Biochemist: The target is a secreted repeat protein with a Y-X4-D motif, from Bacillales: MTLYYFTKDEEGKSNCSDKCLENWPAFTAQDFEVPEGFNKDNFGTITREDTGEEQVTYKGYPLYYFVKDKAKGDVNGQGVKDVWYIVNTETTFE

The starting minibinder is: GSSAYFNAWFFLDKKTGKYAVSAMYERDDEEFFPADAYILTDKQAKELAKLFKANDPKKFVALIKKYAKNAKKISFAKAKKLKRVRYKKKR

Here is the predicted structure of the unmutated complex.
Amino acid sequence: MTLYYFTKDEEGKSNCSDKCLENWPAFTAQDFEVPEGFNKDNFGTITREDTGEEQVTYKGYPLYYFVKDKAKGDVNGQGVKDVWYIVNTETTFE
Amino acid sequence: GSSAYFNAWFFLDKKTGKYAVSAMYERDDEEFFPADAYILTDKQAKELAKLFKANDPKKFVALIKKYAKNAKKISFAKAKKLKRVRYKKKR
């Protein structure tokens, strides 16, 4: 399933909680596998203060799913509200 | 529903004494969700901070929309390089 980042997050910190999290569930570490083409060294985890779950990060930034993506390859979250974007191997946070 | 999300970001530009301010508010079909930040005066930012601390999103959104009409914008990426001033929101 497609992974997204939130432009208002910070390195090591998710600012998406409550209603935001209902629409953009955290990508948790439980069944994490490095996506094809990615360098595993760019991934890490953070512990969410609100849920206690371990959320996967890419280059330090938290990753999410989108609830309206129903099938593998869906990208319905790209550009939503101008603050949600797909993570790919070229994604940077500067 | 009863589920809501309200957050605000205050970034102080120590060189000018002005703030870059952004917010996110979502409840049911109501939303205020600017991608960027607004460059506001110290006075304007402190009034918004008071409403954020009071956990009053409706007044906060009304006030920041009023200030935004004449405010310059700065991208959120650039605003994040400034000093974030964090306020504790009441429950």
């Amino acid at each position: 399933m497609t992974l997204y980042y939130f432009t208002k997050d910070e390195e090591g910190k998710s600012n998406c909680s409550d209603k935001c999290l209902e629409n953009w569930p955290a990508f948790t570490a439980q069944d994490f596998e490095v996506p094809e083409g990615f360098n595993k060294d760019n991934f890490g985890t953070i512990t969410r203060e609100d849920t206690g779950e371990e959320q996967v990060t890419y280059k330090g930034y938290p990753l999410y799913y989108f609830v309206k993506d129903k099938a593998k390859g869906d990208v319905n979250g790209q550009g939503v509200k101008d603050v949600w974007y797909i993570v790919n191997t070229e994604t940077t946070f500067e | 529903g009863s589920s809501a999300y309200f957050n605000a970001w205050f970034f102080l530009d120590k060189k000018t004494g002005k703030y870059a301010v952004s917010a996110m508010y979502e409840r049911d079909d109501e939303e205020f969700f600017p991608a960027d930040a607004y460059i506001l005066t110290d006075k304007q930012a402190k009034e918004l901070a008071k409403l954020f601390k009071a956990n009053d999103p409706k007044k906060f959104v009304a006030l920041i929309k009023k200030y935004a009409k004449n405010a310059k914008k700065i991208s959120f990426a650039k605003a994040k390089k400034l000093k974030r001033v964090r306020y504790k929101k009441k429950r």

All structures and binding changes here are computed predictions, not measurements.

The first replacement is Phe33Glu, in the third strand of a binder that so far has no reliably predicted placement on the target. What consequence does it have for binding?

Structural biologist: Predicted binding becomes stronger, and this variant becomes the reference, the design that further replacements build on. Glu33 lies against target Lys81 and forms a salt bridge with it, which probably helps settle the binder in place.

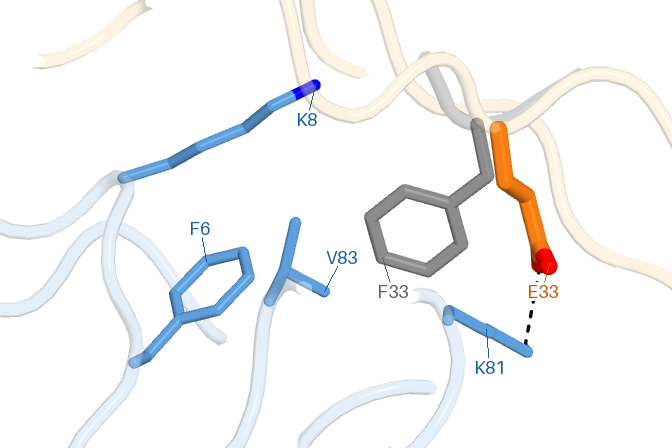
Phe33Glu, with the old side chain gray, the new one orange, and target Phe6, Lys8, Lys81 and Val83 blue. The close-ups each come from a single predicted structure, whose polar contacts are dashed; the discussion ignores those that don't recur across predictions.

Biochemist: Would you expect Glu33Asp, which shortens that partner of target Lys81, to help the binder engage?

Structural biologist: No, it should hinder engagement severely. The binder no longer has a dependable placement. Aspartate keeps the charge but is one methylene shorter, so reach seems to matter.

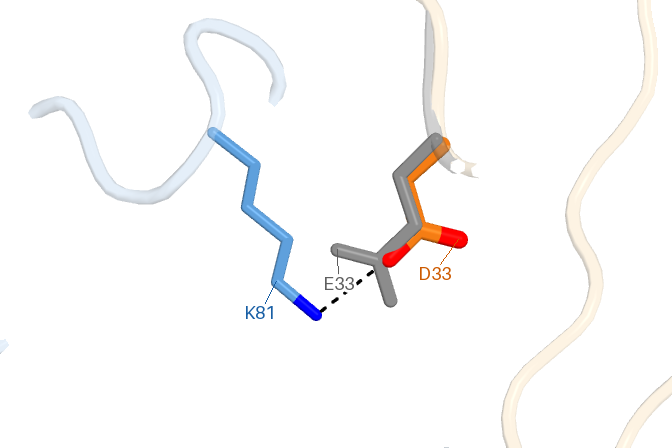
Glu33Asp beside target Lys81.

Biochemist: Binder Ala4, in a loop, grazes target Asp18 and Lys19. Is Ala4Met predicted to improve on the reference?

Structural biologist: No, it is a large step backward, and the binding arrangement becomes uncertain. A larger hydrophobic group may suit this charged patch poorly, though there are no contacts to confirm that.

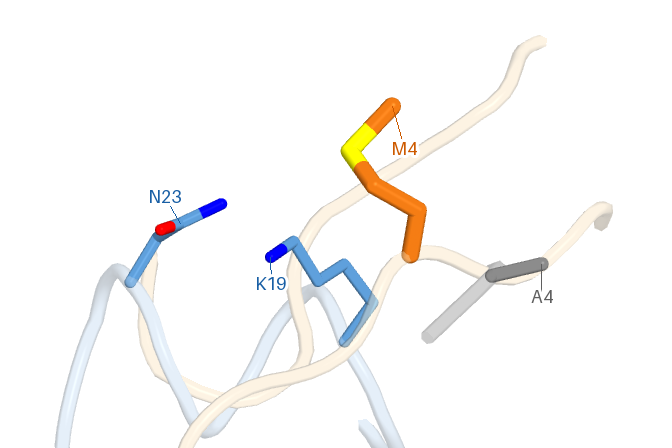
Ala4Met laid onto the reference's pose, near target Lys19 and Asn23.

Biochemist: Glu33Tyr replaces the acid paired with target Lys81. Verdict?

Structural biologist: About neutral in the prediction, so Glu33 stays. Tyrosine rests against target Lys81 and Val83 and hydrogen-bonds to Trp84, apparently making up for the salt bridge. Since phenylalanine and aspartate both fare poorly, the position seems to need length together with a polar tip.

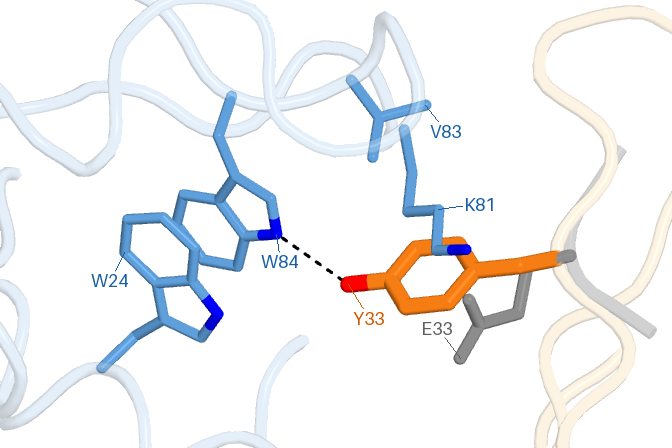
Glu33Tyr among target Trp24, Lys81, Val83 and Trp84.

Biochemist: Next door, binder Pro34 makes a backbone hydrogen bond to target Lys8. Is Pro34Leu an improvement?

Structural biologist: Yes, a large predicted improvement, and Leu34 joins the reference. The backbone bond persists. Elsewhere, binder Tyr5 gains contact with target Cys16, while binder Ala23 loses its backbone bond to target Lys8. The local contacts don't explain the gain, but proline fits strands poorly, so leucine may let this one sit better.

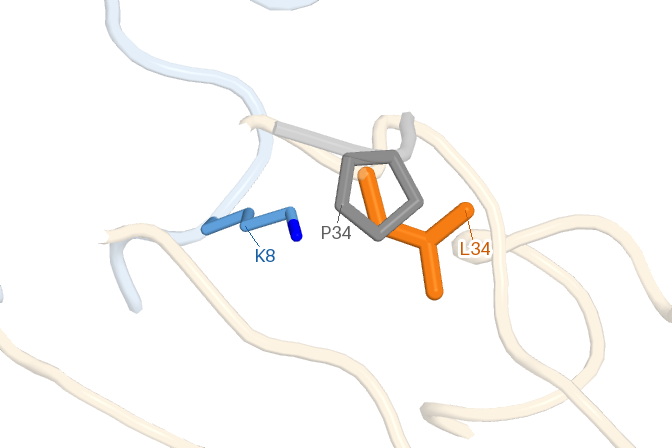
Pro34Leu beside target Lys8.

Biochemist: Phe76, in the binder's third helix, leans on target Lys8. What does Phe76Ala do to binding?

Structural biologist: Modelled binding becomes much weaker. Ala76 has no lasting contact with the target, and binder Tyr5 loses its packing against target Cys16 and Lys19. New hydrogen bonds from binder Ser3, Ala35 and Lys80 don't compensate. The ring probably matters because it covers the hydrocarbon stem of target Lys8.

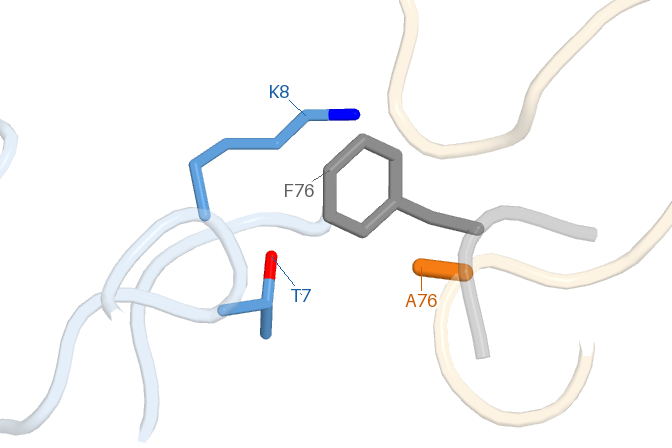
Phe76Ala near target Thr7 and Lys8.

Biochemist: In the binder, Gly1 skims target Asp18, loop residue Ala35 sits against target Asp82, and Phe76 meets target Lys8. Should Gly1Ala, Ala35Pro and Phe76Tyr together help engagement?

Structural biologist: No, they are expected to hinder it. Pro35 and Tyr76 keep those partners, but Ala1 has no stable one. Binder Tyr5 loses its contact with target Cys16, and binder Asn7 and Trp9 lose theirs with target Asn15. That loosening may be the cost, but no single replacement can be blamed.

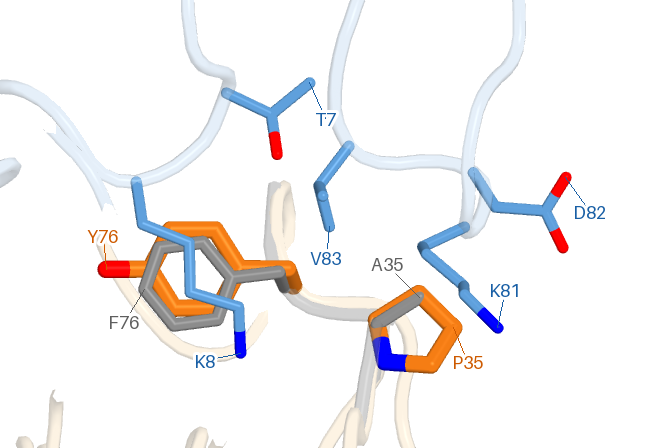
Ala35Pro and Phe76Tyr with target Thr7, Lys8, Lys81, Asp82 and Val83.

Biochemist: Asn7, in the binder's first strand, hydrogen-bonds to the backbone of target Asn15. Is Asn7Glu predicted to beat the reference?

Structural biologist: No, they are roughly equal, and Asn7 is kept. Glu7 only brushes target Asn15, but binder Ser3 gains a hydrogen bond to the backbone of target Lys19, which may offset the loss.

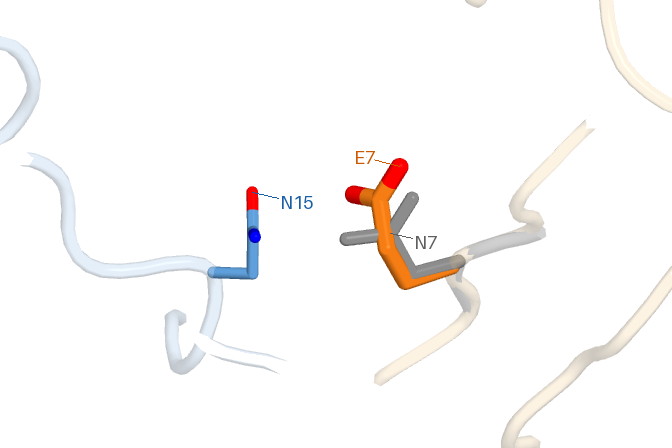
Asn7Glu beside target Asn15.

Biochemist: Now Asn7Glu comes with Glu33Phe and Ala35Glu, at positions that contact target Asn15, Lys81 and Asp82, respectively. Your verdict?

Structural biologist: Strongly detrimental, as computed, with no trustworthy docking arrangement. Phe33 cannot form the salt bridge, and Glu35 may be repelled by target Asp82. Both are plausible causes, but this variant doesn't separate them.

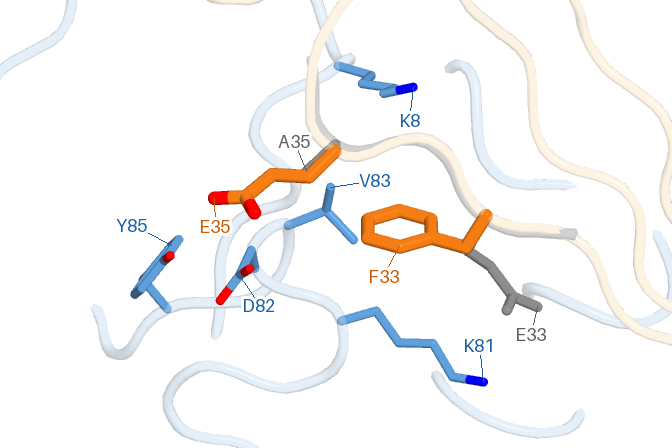
Glu33Phe and Ala35Glu laid onto the reference's pose, with target Lys8, Lys81, Asp82, Val83 and Tyr85.

Biochemist: Is Ala35Thr alone, at that contact with target Asp82, an improvement?

Structural biologist: No, it's a predicted step backward. Thr35 keeps the contact and hydrogen-bonds to the backbone of target Lys81. Binder Lys80 and Arg84 also gain hydrogen bonds, to the target's Thr7 backbone and Asn15. However, binder Glu33 loses its salt bridge to target Lys81, which may outweigh those additions.

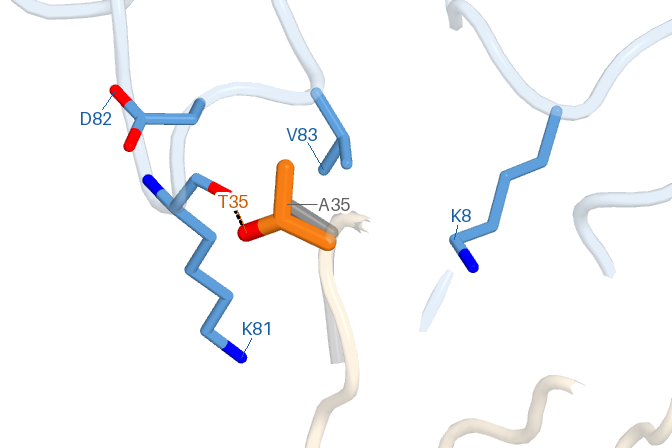
Ala35Thr with target Lys8, Lys81, Asp82 and Val83.

Biochemist: Arg84, in a binder loop, forms a salt bridge with target Glu10. What follows from Arg84Glu, combined with Gly1Lys near target Asp18 and Phe76Tyr at target Lys8?

Structural biologist: Binding is predicted to become far weaker. Neither Lys1 nor Glu84 holds on to the target, and Tyr76 only skims target Thr7 and Lys8. Binder Asn7 and Trp9 let go of target Asn15, and binder Lys80 loses its bond to the backbone of target Asp9. Charge reversal opposite Glu10 is a reasonable suspect, though it isn't isolated here.

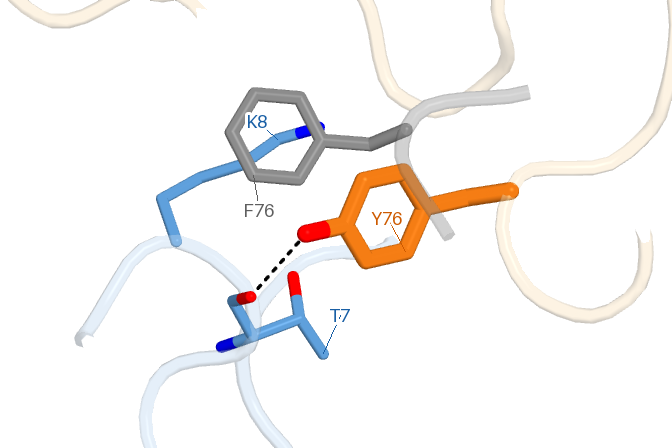
Phe76Tyr near target Thr7 and Lys8.

Biochemist: Glu31, in the binder's third strand, also has a salt bridge to target Lys81. Would you expect Glu31Asp to help?

Structural biologist: No, modelled engagement seems about the same, so Glu31 stays. Asp31 hardly reaches that lysine. At target Lys19, binder Asp28 gains a salt bridge while binder Glu26 loses its packing. The changes may balance, and shortening is better tolerated here than at position 33.

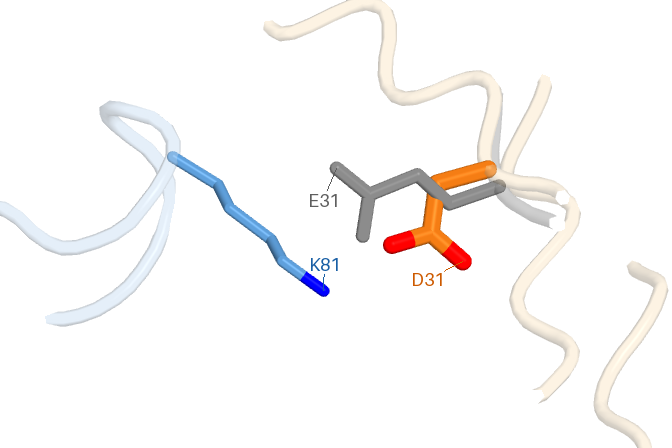
Glu31Asp beside target Lys81.

Biochemist: Met24, in the binder's second strand, nestles against target Phe6, Lys8 and Val83. Is Met24Gln predicted to be an improvement?

Structural biologist: No, a major step backward. Gln24 still meets target Phe6 and Lys8 but loses Val83. The side chains are similar in size, so the likely problem is a polar amide in largely hydrophobic surroundings.

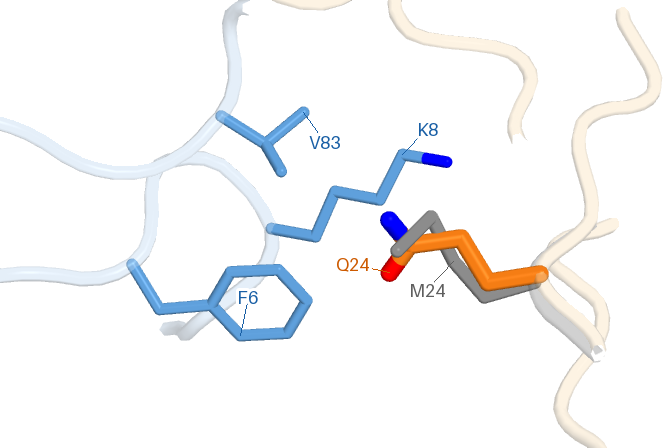
Met24Gln among target Phe6, Lys8 and Val83.

Biochemist: Ala4Glu, Lys14Pro and Ile74Val all fall in binder loops. Ala4 lightly touches target Asp18 and Lys19, while the other two have no regular target partner. Verdict?

Structural biologist: Beneficial in the prediction, and all three enter the reference. Glu4 makes a backbone-to-backbone hydrogen bond with target Lys19, while Pro14 and Val74 stay out of steady contact. Binder Ser2 now lies against target Asp18 and bonds through its backbone to target Glu22. Binder Arg84 gains a hydrogen bond to target Asn15, though binder Met24 loses target Phe6. A better anchored N-terminus may explain the gain, but the credit belongs to the set.

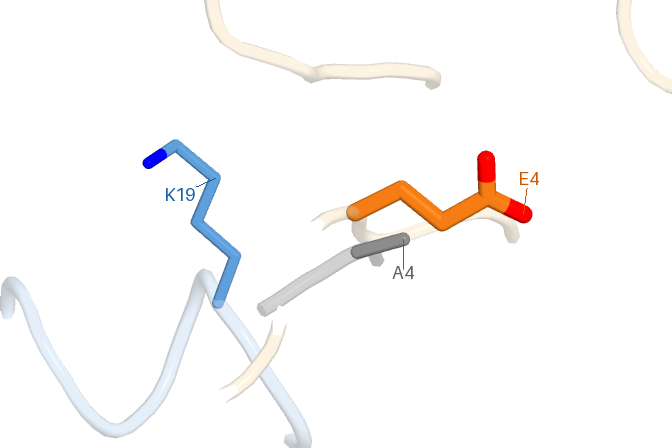
Ala4Glu beside target Lys19.

Biochemist: Binder Tyr5 bonds to the backbone of target Asn15 and lies across Cys16, Lys19 and Cys20. Binder Met24 meets target Lys8. Binder Glu26 rests on target Lys19, hydrogen-bonds to Asn23 and pairs with Lys81. Do Tyr5Ser, Met24Thr and Glu26Tyr together improve on the reference?

Structural biologist: No, they are a large predicted step backward, leaving no reliable binding arrangement. Removing an aromatic ring, a flexible hydrophobic chain and an acid probably strips too much from the interface, though their individual shares are unknown.

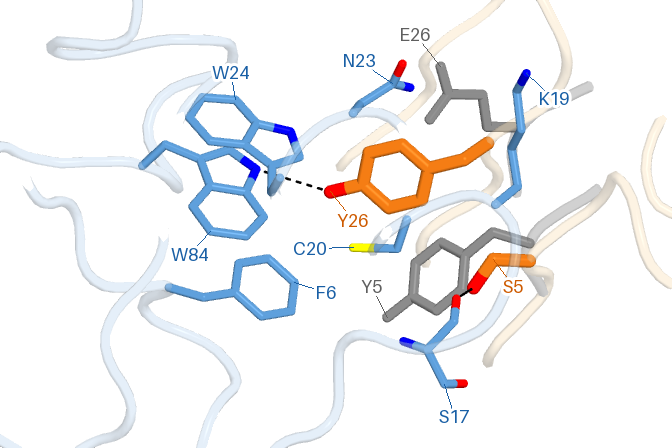
Tyr5Ser and Glu26Tyr with target residues including Phe6, Lys19, Cys20 and Asn23.

Biochemist: Binder Leu34 has that backbone hydrogen bond to target Lys8. What consequence does Leu34Trp have?

Structural biologist: Computed binding becomes weaker, so Leu34 stays. Trp34 keeps the bond, and binder Met24 even regains target Phe6, so the contacts don't account for the decline. The bulky ring may be harder to accommodate.

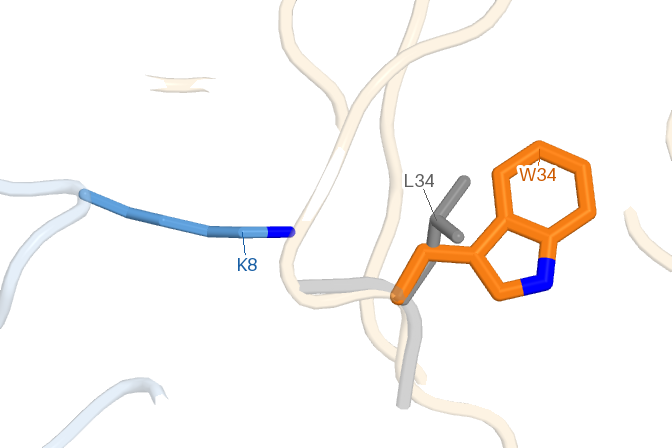
Leu34Trp beside target Lys8.

Biochemist: Which design comes out best overall?

Structural biologist: The one carrying Ala4Glu, Lys14Pro, Phe33Glu, Pro34Leu and Ile74Val. It is predicted to bind far better than the start, with a confidently modelled interface.

Its sequence is: GSSEYFNAWFFLDPKTGKYAVSAMYERDDEEFELADAYILTDKQAKELAKLFKANDPKKFVALIKKYAKNAKKVSFAKAKKLKRVRYKKKR

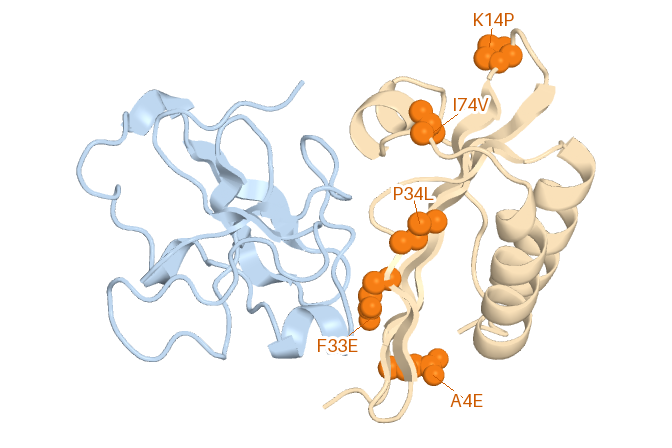
The whole final complex, with the target pale blue, the binder pale orange, and side chains that differ from the start as orange spheres.

Biochemist: So what does this target want from a binder?

Structural biologist: The predictions favor surrounding target Lys8 with hydrophobic side chains, from binder Trp9, Met24 and Phe76, and with hydrogen bonds, from binder Ser22 and the Leu34 backbone. At position 34, leucine does better than proline or tryptophan. Binder Tyr5 supplies an aromatic surface for target Cys16, Lys19 and Cys20, and joins binder Asn7 and Trp9 at target Asn15, while binder Ser2 and Glu4 add backbone bonds nearby.

They also favor complementary charges: binder Glu26 and Glu33 for target Lys81, and binder Arg84 and Arg86 for target Glu10. Position 33 seems to need a long side chain with a polar end, and tyrosine serves about as well as glutamate.

The predictions argue against aspartate or phenylalanine at binder position 33, methionine at 4, glutamine at 24 and alanine at 76. They prefer a small alanine at 35 and, on evidence from combined replacements only, discourage reversing the charge at 84 or changing Tyr5, Met24 and Glu26 together.